# Interface edits in a nanobody against a TonB C-terminal domain protein

The target was a TonB C-terminal domain-containing protein from Methylobacteriaceae, possibly a single domain of it.

Target sequence: MIAAAGIVLSMGSARAVEGIHSWAEIRAAFVKCWTVPRGTEGSVVAFQFLFAPDGGLRGPPRVLARVLKGDEPAKRAYEAAAYAALDRCLPFKITPAFKMVMGETLVLLRFVNTPREPALNLGSSMTIFAAEAKPE

Starting nanobody sequence: EVQLVESGGGVVQPGGSLRLSCAASGFTFGTSWSYWYRQAAGIERELIARISSKGRTYYVDSVKGRFTISRDNSENTMYLQMNSLRAEDTGLYYCAKWTLPEGGSINEIWGQGTLVTVSS

Structure prediction before any mutation:
Amino acid sequence: MIAAAGIVLSMGSARAVEGIHSWAEIRAAFVKCWTVPRGTEGSVVAFQFLFAPDGGLRGPPRVLARVLKGDEPAKRAYEAAAYAALDRCLPFKITPAFKMVMGETLVLLRFVNTPREPALNLGSSMTIFAAEAKPE
Amino acid sequence: EVQLVESGGGVVQPGGSLRLSCAASGFTFGTSWSYWYRQAAGIERELIARISSKGRTYYVDSVKGRFTISRDNSENTMYLQMNSLRAEDTGLYYCAKWTLPEGGSINEIWGQGTLVTVSS
Repeated sequence: MIAAAGIVLSMGSARAVEGIHSWAEIRAAFVKCWTVPRGTEGSVVAFQFLFAPDGGLRGPPRVLARVLKGDEPAKRAYEAAAYAALDRCLPFKITPAFKMVMGETLVLLRFVNTPREPALNLGSSMTIFAAEAKPE
Repeated sequence: EVQLVESGGGVVQPGGSLRLSCAASGFTFGTSWSYWYRQAAGIERELIARISSKGRTYYVDSVKGRFTISRDNSENTMYLQMNSLRAEDTGLYYCAKWTLPEGGSINEIWGQGTLVTVSS
């Protein structure tokens, strides 16, 4: 996958990756934007929201679940970090094709600092575990 | 304790201009995302413009090029400049905002709305 890795080197063929194509890529992007504060094992924050056509938020995210563990500063840090992940990542650059798939789909996004569980990611319902995130 | 108050609505002829203001109190402006919505009679409220924490703007197609959202962090106020107004712009205009929580969740804050009427 040499020149082909470069196949998408903007060869004018427009085969380059020009944005997010799928829910799996959305999830992967959020993994990169989330930084897990120390001392927050067991914490969960879950959001519900809609994307706007530009890949940003259509309105304020709704918090569906908030289970905060640790001392008071750690609890505040975990919740703030979950919001910061949204702020840092959004708006996403969304491909026109994926916009059609997204439609008015309600997004459920959980940031979880517990051991990975059997729960599965199903389209716009995503769970991101601390083990996947970059610590800071 | 946290508040958003819209102002600047009124009656204007087609082609006219209005500038709406959204004053915030009780929280730090600019650490969150801010939105303008409108609601015409019998229709669900629709997003028309958004400005991110980093200042990136978004407009729906029906207002793009005619409306400009802006924010003045020193005045803790967001604005919507509306030019080339049309009859279909008539409605109740709301601002909305979310803040990063401090010890609790005040996730979304809405104003009461300011009425814009475009009629000849």

The site comprised target loop residues from Ala52 to Pro61, strand residue Val63, helical residues Tyr83 and Asp87, and loop residues Leu90 and Pro91. The binder met it with all three complementarity-determining regions (CDRs) and framework residues Tyr37 and Leu47. Numbering is sequential along each chain and follows no antibody scheme.

All structures and outcomes were computed rather than measured, so every effect on binding is a prediction. Each trial edited the best binder so far, called the parent.

## Trial 1: Asn107 to Ala

Changing Asn107 to Ala caused a large decline in predicted affinity from the parent. In CDR3, Asn107 had rested against target Val63 and hydrogen-bonded to target Tyr83. The variant could not be placed reliably, perhaps because alanine lacks both the amide and the reach for these contacts.

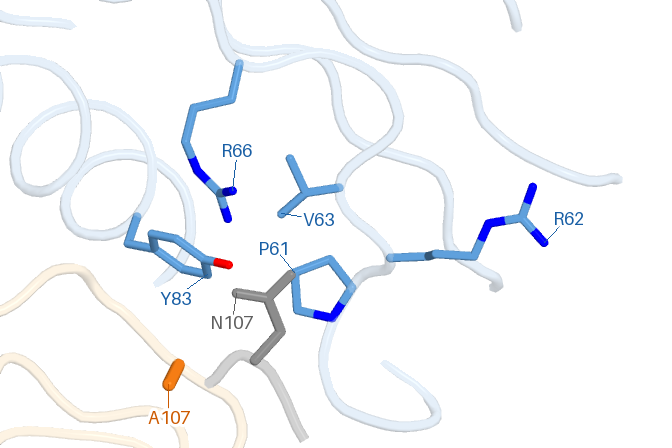
Binder Asn107 (gray) to Ala (orange), with target Pro61, Arg62, Val63, Arg66 and Tyr83 in blue. Dashes in these pictures mark polar contacts in a single prediction; some don't hold up in repeat predictions, and the text doesn't count them.

## Trial 2: Lys54 to Trp

With Lys54 changed to Trp, the nanobody was predicted to bind far more loosely than the parent. The CDR2 lysine had hydrogen-bonded to the backbone of target Asp87. No dependable pose emerged, and a rigid indole probably could not stand in for the flexible amine.

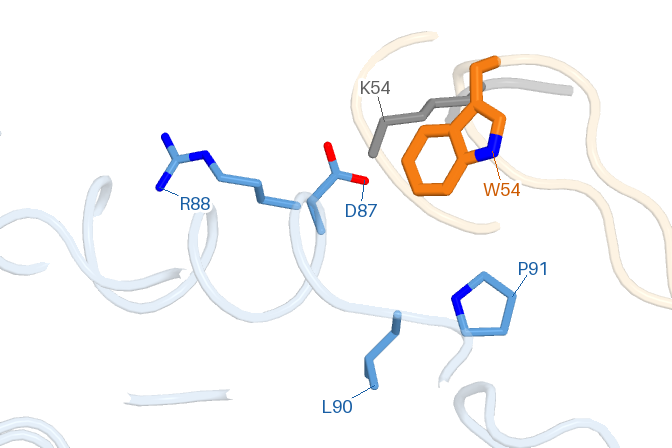
Lys54 to Trp, overlaid on the parent's pose near target Asp87, Arg88, Leu90 and Pro91.

## Trial 3: Trp98 to Tyr

The Trp98 to Tyr edit strongly destabilized modelled binding. This CDR3 tryptophan had bridged target Leu57, Pro60 and Pro61 in the loop and Tyr83 in the helix. The variant's placement was uncertain, but the result suggested that a smaller aromatic ring could not span this patch.

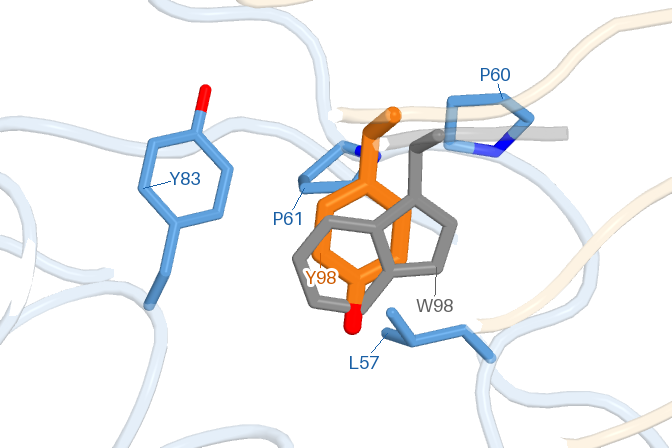
Trp98 to Tyr, with target Leu57, Pro60, Pro61 and Tyr83.

## Trial 4: Tyr35 to Gln and Ser53 to His

Changing Tyr35 to Gln and Ser53 to His sharply lowered predicted affinity. Tyr35 in CDR1 had lain along target Leu57 to Pro60, hydrogen-bonding to the Gly59 backbone, while Ser53 in CDR2 had bonded to target Asp87. The pose was unresolved, and either the lost ring or the replacement of a small hydroxyl could have been responsible.

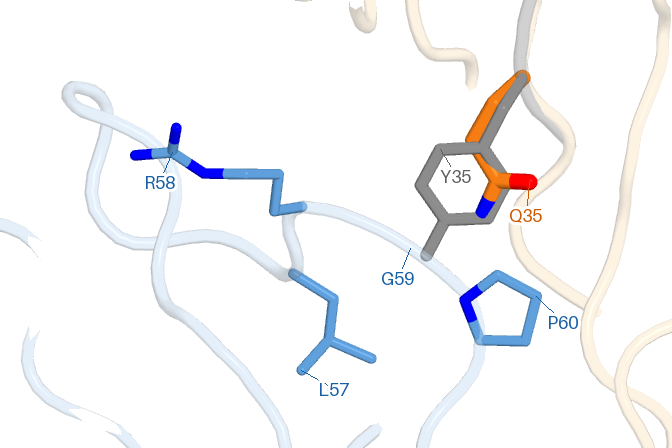
Tyr35 to Gln, overlaid on the parent's pose beside target Leu57 to Pro60.

## Trial 5: Tyr35 to Gln and Arg56 to Leu

Pairing Tyr35 to Gln with Arg56 to Leu gave a much looser predicted binder than the parent. The edits removed the ring lying along the target loop and a CDR2 arginine that had leaned on target Pro91. No reliable complex was obtained. The shared Gln35 was a plausible cause here and in trial 4, though it was not isolated.

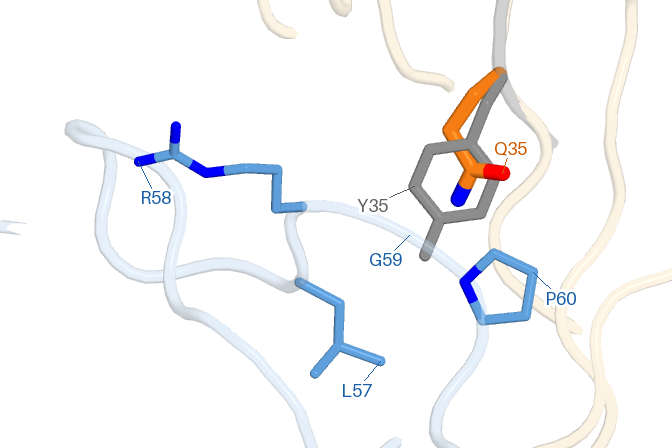
Tyr35 to Gln in this variant, superimposed on the parent's pose with target Leu57 to Pro60.

## Trial 6: Arg50 to Ala and Leu100 to Asp

Together, Arg50 to Ala and Leu100 to Asp were highly destabilizing for computed binding. Arg50 in CDR2 had formed a salt bridge with target Asp54 and a hydrogen bond to the target Leu57 backbone. Leu100 in CDR3 had packed against target Tyr83. Losing the charge pair or putting a carboxylate beside that ring could each explain why no clear pose remained.

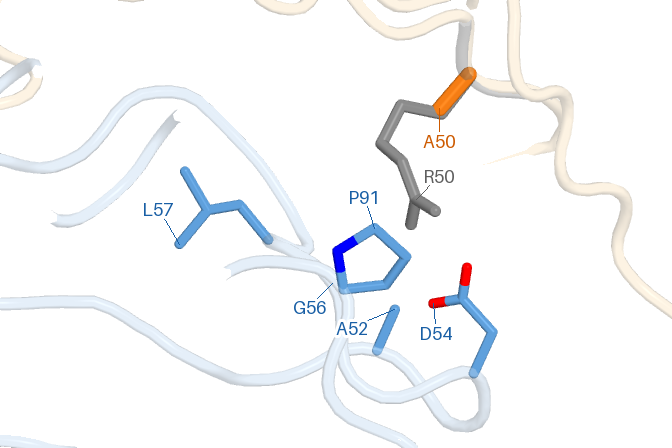
Arg50 to Ala, overlaid on the parent's pose near target Ala52, Asp54 and Leu57.

## Trial 7: Trp33 to Tyr and Tyr35 to Gln

Changing Trp33 to Tyr and Tyr35 to Gln brought a steep fall in predicted affinity. Trp33 in CDR1 had contacted target Gly56, Leu90 and Pro91 and hydrogen-bonded to target Asp87. The new contacts were uncertain. Both edits reduced the aromatic surface of CDR1, and their effects could not be separated.

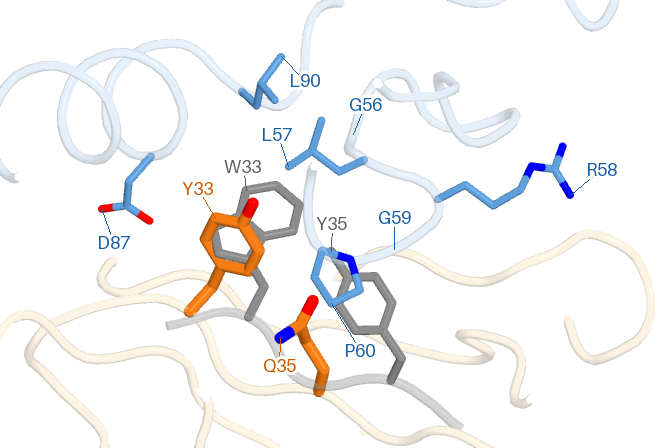
Trp33 to Tyr and Tyr35 to Gln, with target Gly56 to Pro60, Asp87 and Leu90.

## Trial 8: Asn107 to Glu

The Asn107 to Glu variant was expected to bind far less tightly than the parent. It had no trustworthy pose. Glutamate is longer, charged and lacks the amide's hydrogen-bond donor, any of which might have suited target Val63 and Tyr83 poorly.

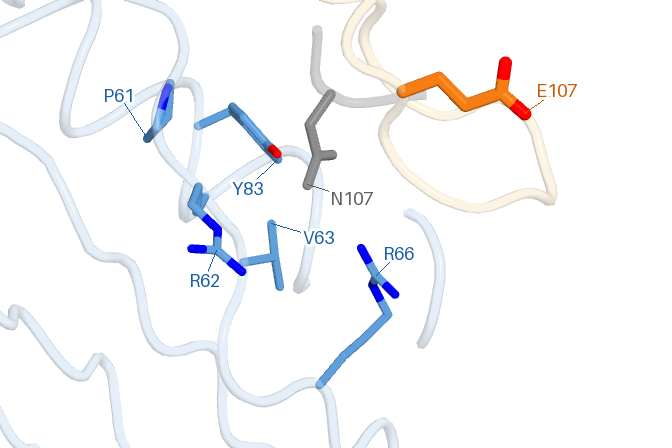
Asn107 to Glu, with target Val63, Arg66 and Tyr83.

## Trial 9: Trp98 to Gly and Ser105 to Asp

Combining Trp98 to Gly with Ser105 to Asp severely weakened modelled binding. Glycine removed the ring between the target's loop and helix, whereas Ser105 in CDR3 had only grazed target Arg66 and Glu79. The complex was poorly defined. Trial 3 pointed to the lost tryptophan, although the added charge may have contributed.

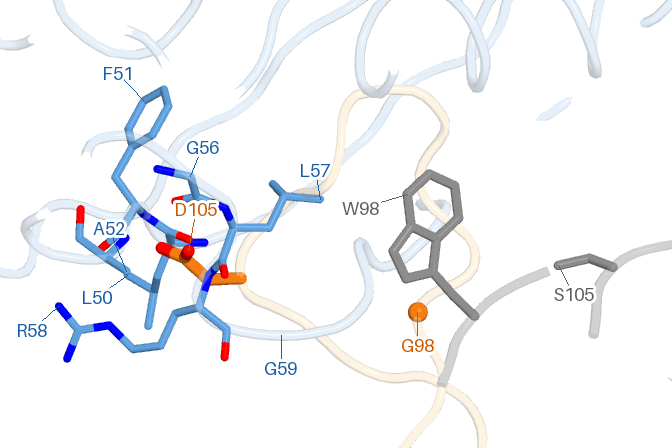
Trp98 to Gly and Ser105 to Asp, overlaid on the parent's pose with target Leu50 to Ala52 and Gly56 to Gly59.

## Trial 10: Asn107 to Lys

Changing Asn107 to Lys left predicted affinity far below the parent's, again without a settled pose. Small, acidic and basic replacements had now all fared badly. This suggested that the position beside target Val63 and Tyr83 depended on asparagine's size and bonding geometry.

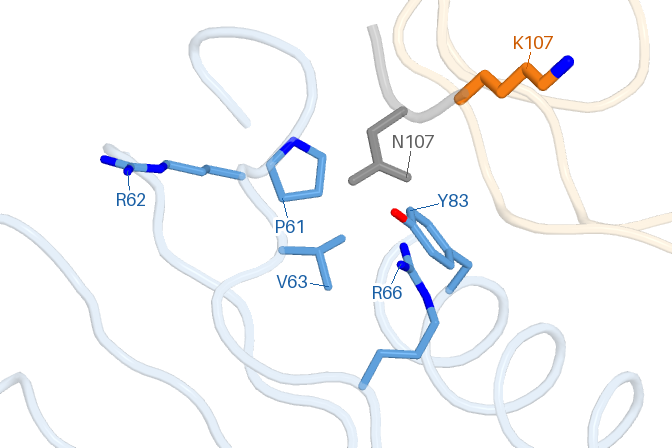
Asn107 to Lys, with target Val63, Arg66 and Tyr83.

## Trial 11: Gly30 to Arg and Arg56 to Ser

With Gly30 changed to Arg and Arg56 to Ser, the nanobody was predicted to bind far more tightly and became the new parent. Arg56 had rested on target Pro91, whereas Ser56 hydrogen-bonded to target Asp54. Binder Lys54 gained hydrogen bonds to the backbones of target Arg88 and Leu90. Binder Tyr58 gained one to target Arg58 but stopped packing against target Asp54, and binder Tyr37 lost its bond to the target Arg58 backbone.

The small serine may have let CDR2 settle more favorably. Position 30 in CDR1 made no persistent contact before or after, but its contribution could not be excluded.

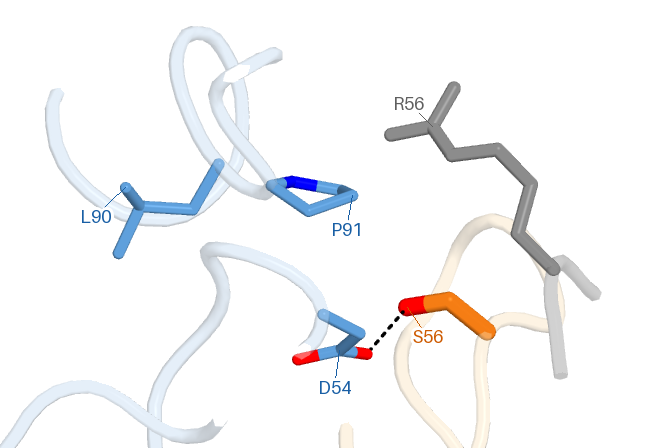
Arg56 to Ser, with target Asp54, Leu90 and Pro91.

## Trial 12: Arg50 to Met

The Arg50 to Met edit greatly destabilized predicted binding relative to the new parent. Methionine could supply neither the salt bridge to target Asp54 nor the hydrogen bond to the target Leu57 backbone. No convincing pose remained, consistent with the guanidinium group acting as an anchor.

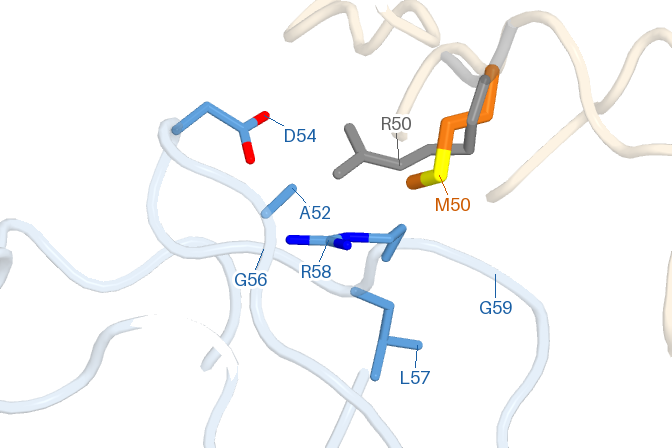
Arg50 to Met, overlaid on the parent's pose near target Asp54, Gly56 and Leu57.

## Trial 13: Tyr35 to Arg and Ser52 to Phe

Changing Tyr35 to Arg and Ser52 to Phe lowered predicted affinity. Tyr35 had covered target Gly59 and Pro60, but Arg35 found no lasting partner. In CDR2, Ser52 had only brushed target Pro91, whereas Phe52 packed against it and target Gly56.

The pose shifted. Binder Trp33 left target Gly56 and Leu90 for Leu86, and binder Lys54 traded its bond to the target Asp87 backbone for bonds to the Cys89 and Pro91 backbones. The new contacts apparently did not repay the losses.

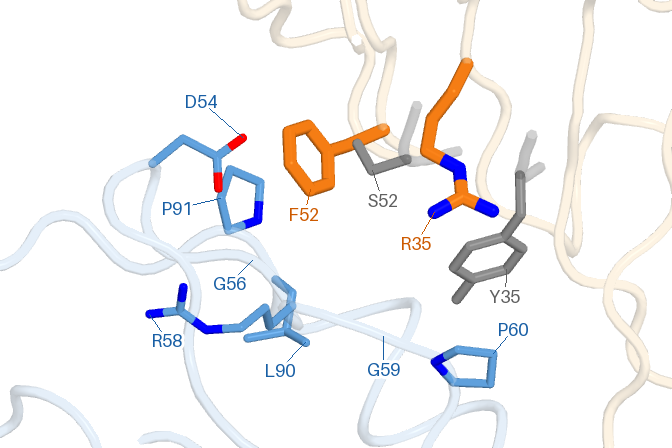
Ser52 to Phe and Tyr35 to Arg, with target Gly56, Gly59, Pro60 and Pro91.

## Trial 14: Trp33 to Asn and Arg50 to Trp

The variant carrying Trp33 to Asn and Arg50 to Trp was a far weaker predicted binder than the parent. Trp33 had lain against target Gly56, Leu57 and Leu90 and bonded to target Asp87, while Arg50 had paired with target Asp54. Either loss might explain why the variant could not be positioned with confidence.

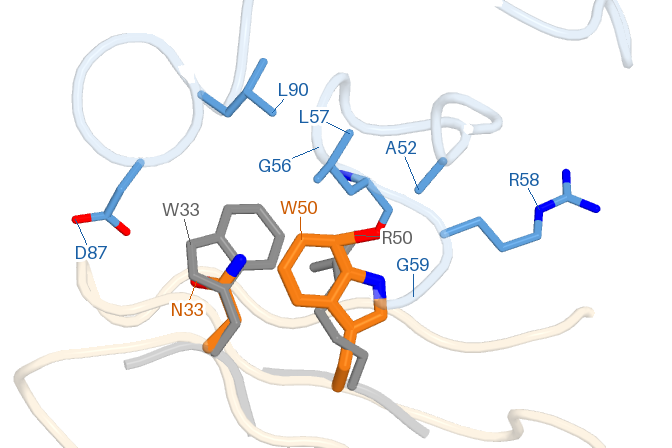
Arg50 to Trp and Trp33 to Asn, with target Gly56, Leu57, Asp87 and Leu90.

## Trial 15: Arg50 to Asp and Ser53 to Asn

Arg50 to Asp with Ser53 to Asn was strongly destabilizing for modelled binding. The variant's geometry was uncertain, but the charge reversal probably replaced attraction to target Asp54 with repulsion. Asn53 may also have disturbed the hydrogen bond to target Asp87.

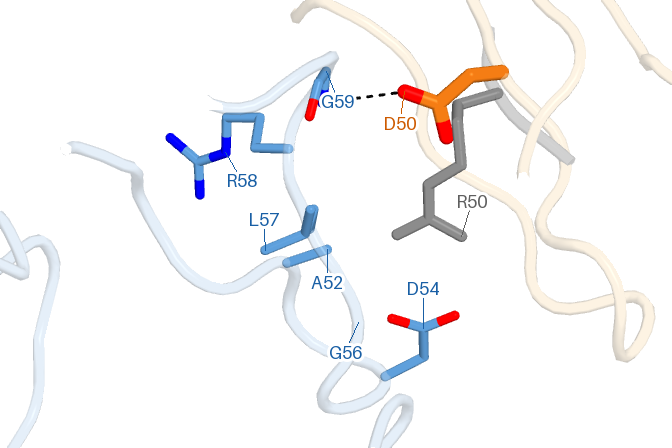
Arg50 to Asp, with target Ala52, Asp54 and Gly56 to Gly59.

## Trial 16: Thr99 to Gly

Changing Thr99 to Gly improved predicted affinity, and the edit was carried forward. In CDR3, Thr99 had made no sustained target contact, and Gly99 only skimmed target Tyr83. Binder Trp98, however, gained packing against target Phe47 and a hydrogen bond to the target Pro61 backbone, and the backbone of binder Thr31 bonded to target Tyr83.

Binder Lys54 lost its bond to the target Asp87 backbone, and binder Tyr58 lost its contacts with target Arg58. The benefit was probably indirect, with glycine's flexibility letting the neighboring tryptophan seat better.

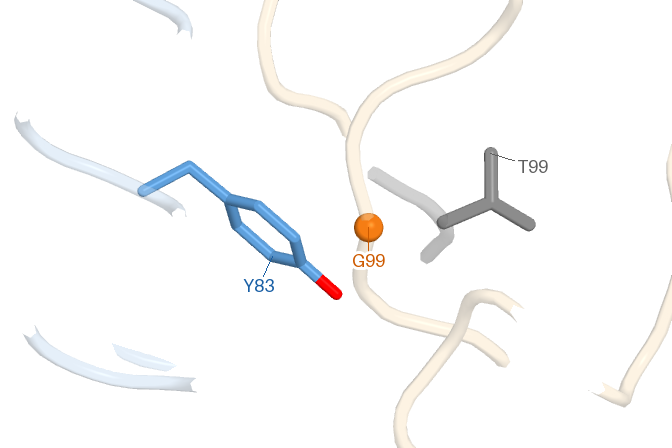
Thr99 to Gly, with target Tyr83.

## Trial 17: Ser34 to Met and Glu108 to Thr

With Ser34 changed to Met and Glu108 to Thr, the nanobody was predicted to bind about as tightly as the parent, which was retained. Position 34 in CDR1 had no stable target contact in either form. In CDR3, Thr108 lay against target Pro60 as glutamate had, suggesting that this contact needed no charge. Binder Tyr58 regained packing against target Arg58, while binder Trp98 lost its bond to the target Pro61 backbone.

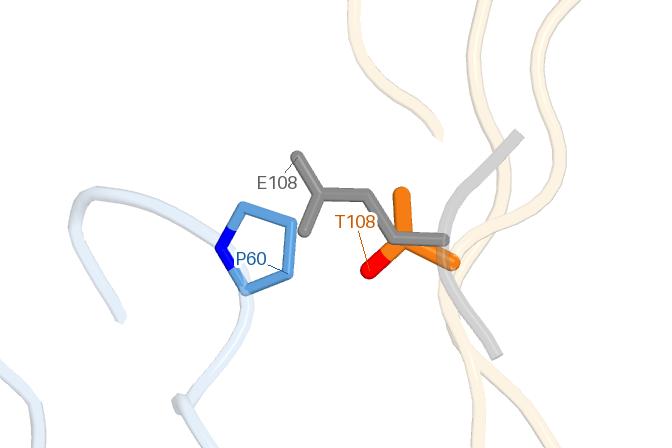
Glu108 to Thr, with target Pro60.

## Final design: Gly30 to Arg, Arg56 to Ser and Thr99 to Gly

The best design came from trial 16. It ranked far above the start in predicted binding and had a confidently modelled interface.

Final sequence: EVQLVESGGGVVQPGGSLRLSCAASGFTFRTSWSYWYRQAAGIERELIARISSKGSTYYVDSVKGRFTISRDNSENTMYLQMNSLRAEDTGLYYCAKWGLPEGGSINEIWGQGTLVTVSS

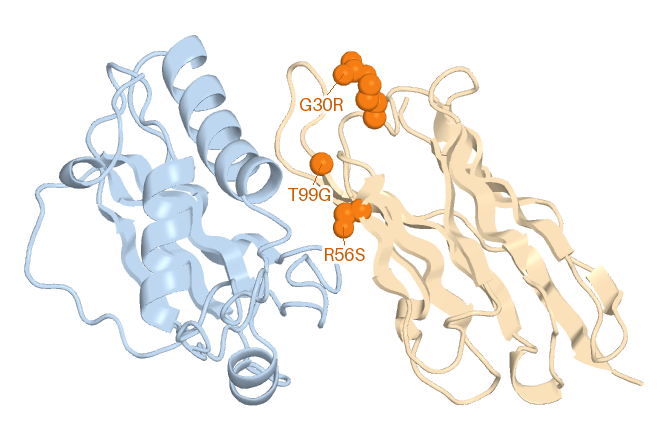
The final complex, with the target pale blue, the binder pale orange and the side chains that differ from the start as orange spheres.

The predictions favored large aromatic side chains on the target's nonpolar patches: binder Trp98 between target Pro60 and Tyr83 and, on evidence from paired edits only, binder Trp33 and Tyr35 along the target loop. Binder Leu100 and Ile106 added hydrophobic packing around target Tyr83. The target's acids were best met by a cation and small hydroxyls, with binder Arg50 and Ser56 at target Asp54 and binder Ser53 at target Asp87. Ser56 was tested only alongside Arg30.

The models also preferred a flexible donor to the target backbone at binder position 54 and glycine at 99. Binder Asn107 outperformed every replacement tried, although it was not among the final design's main contacts. The changes they most clearly disfavored were shrinking binder Trp98, removing the positive charge of Arg50 and putting a bulky ring in place of Lys54.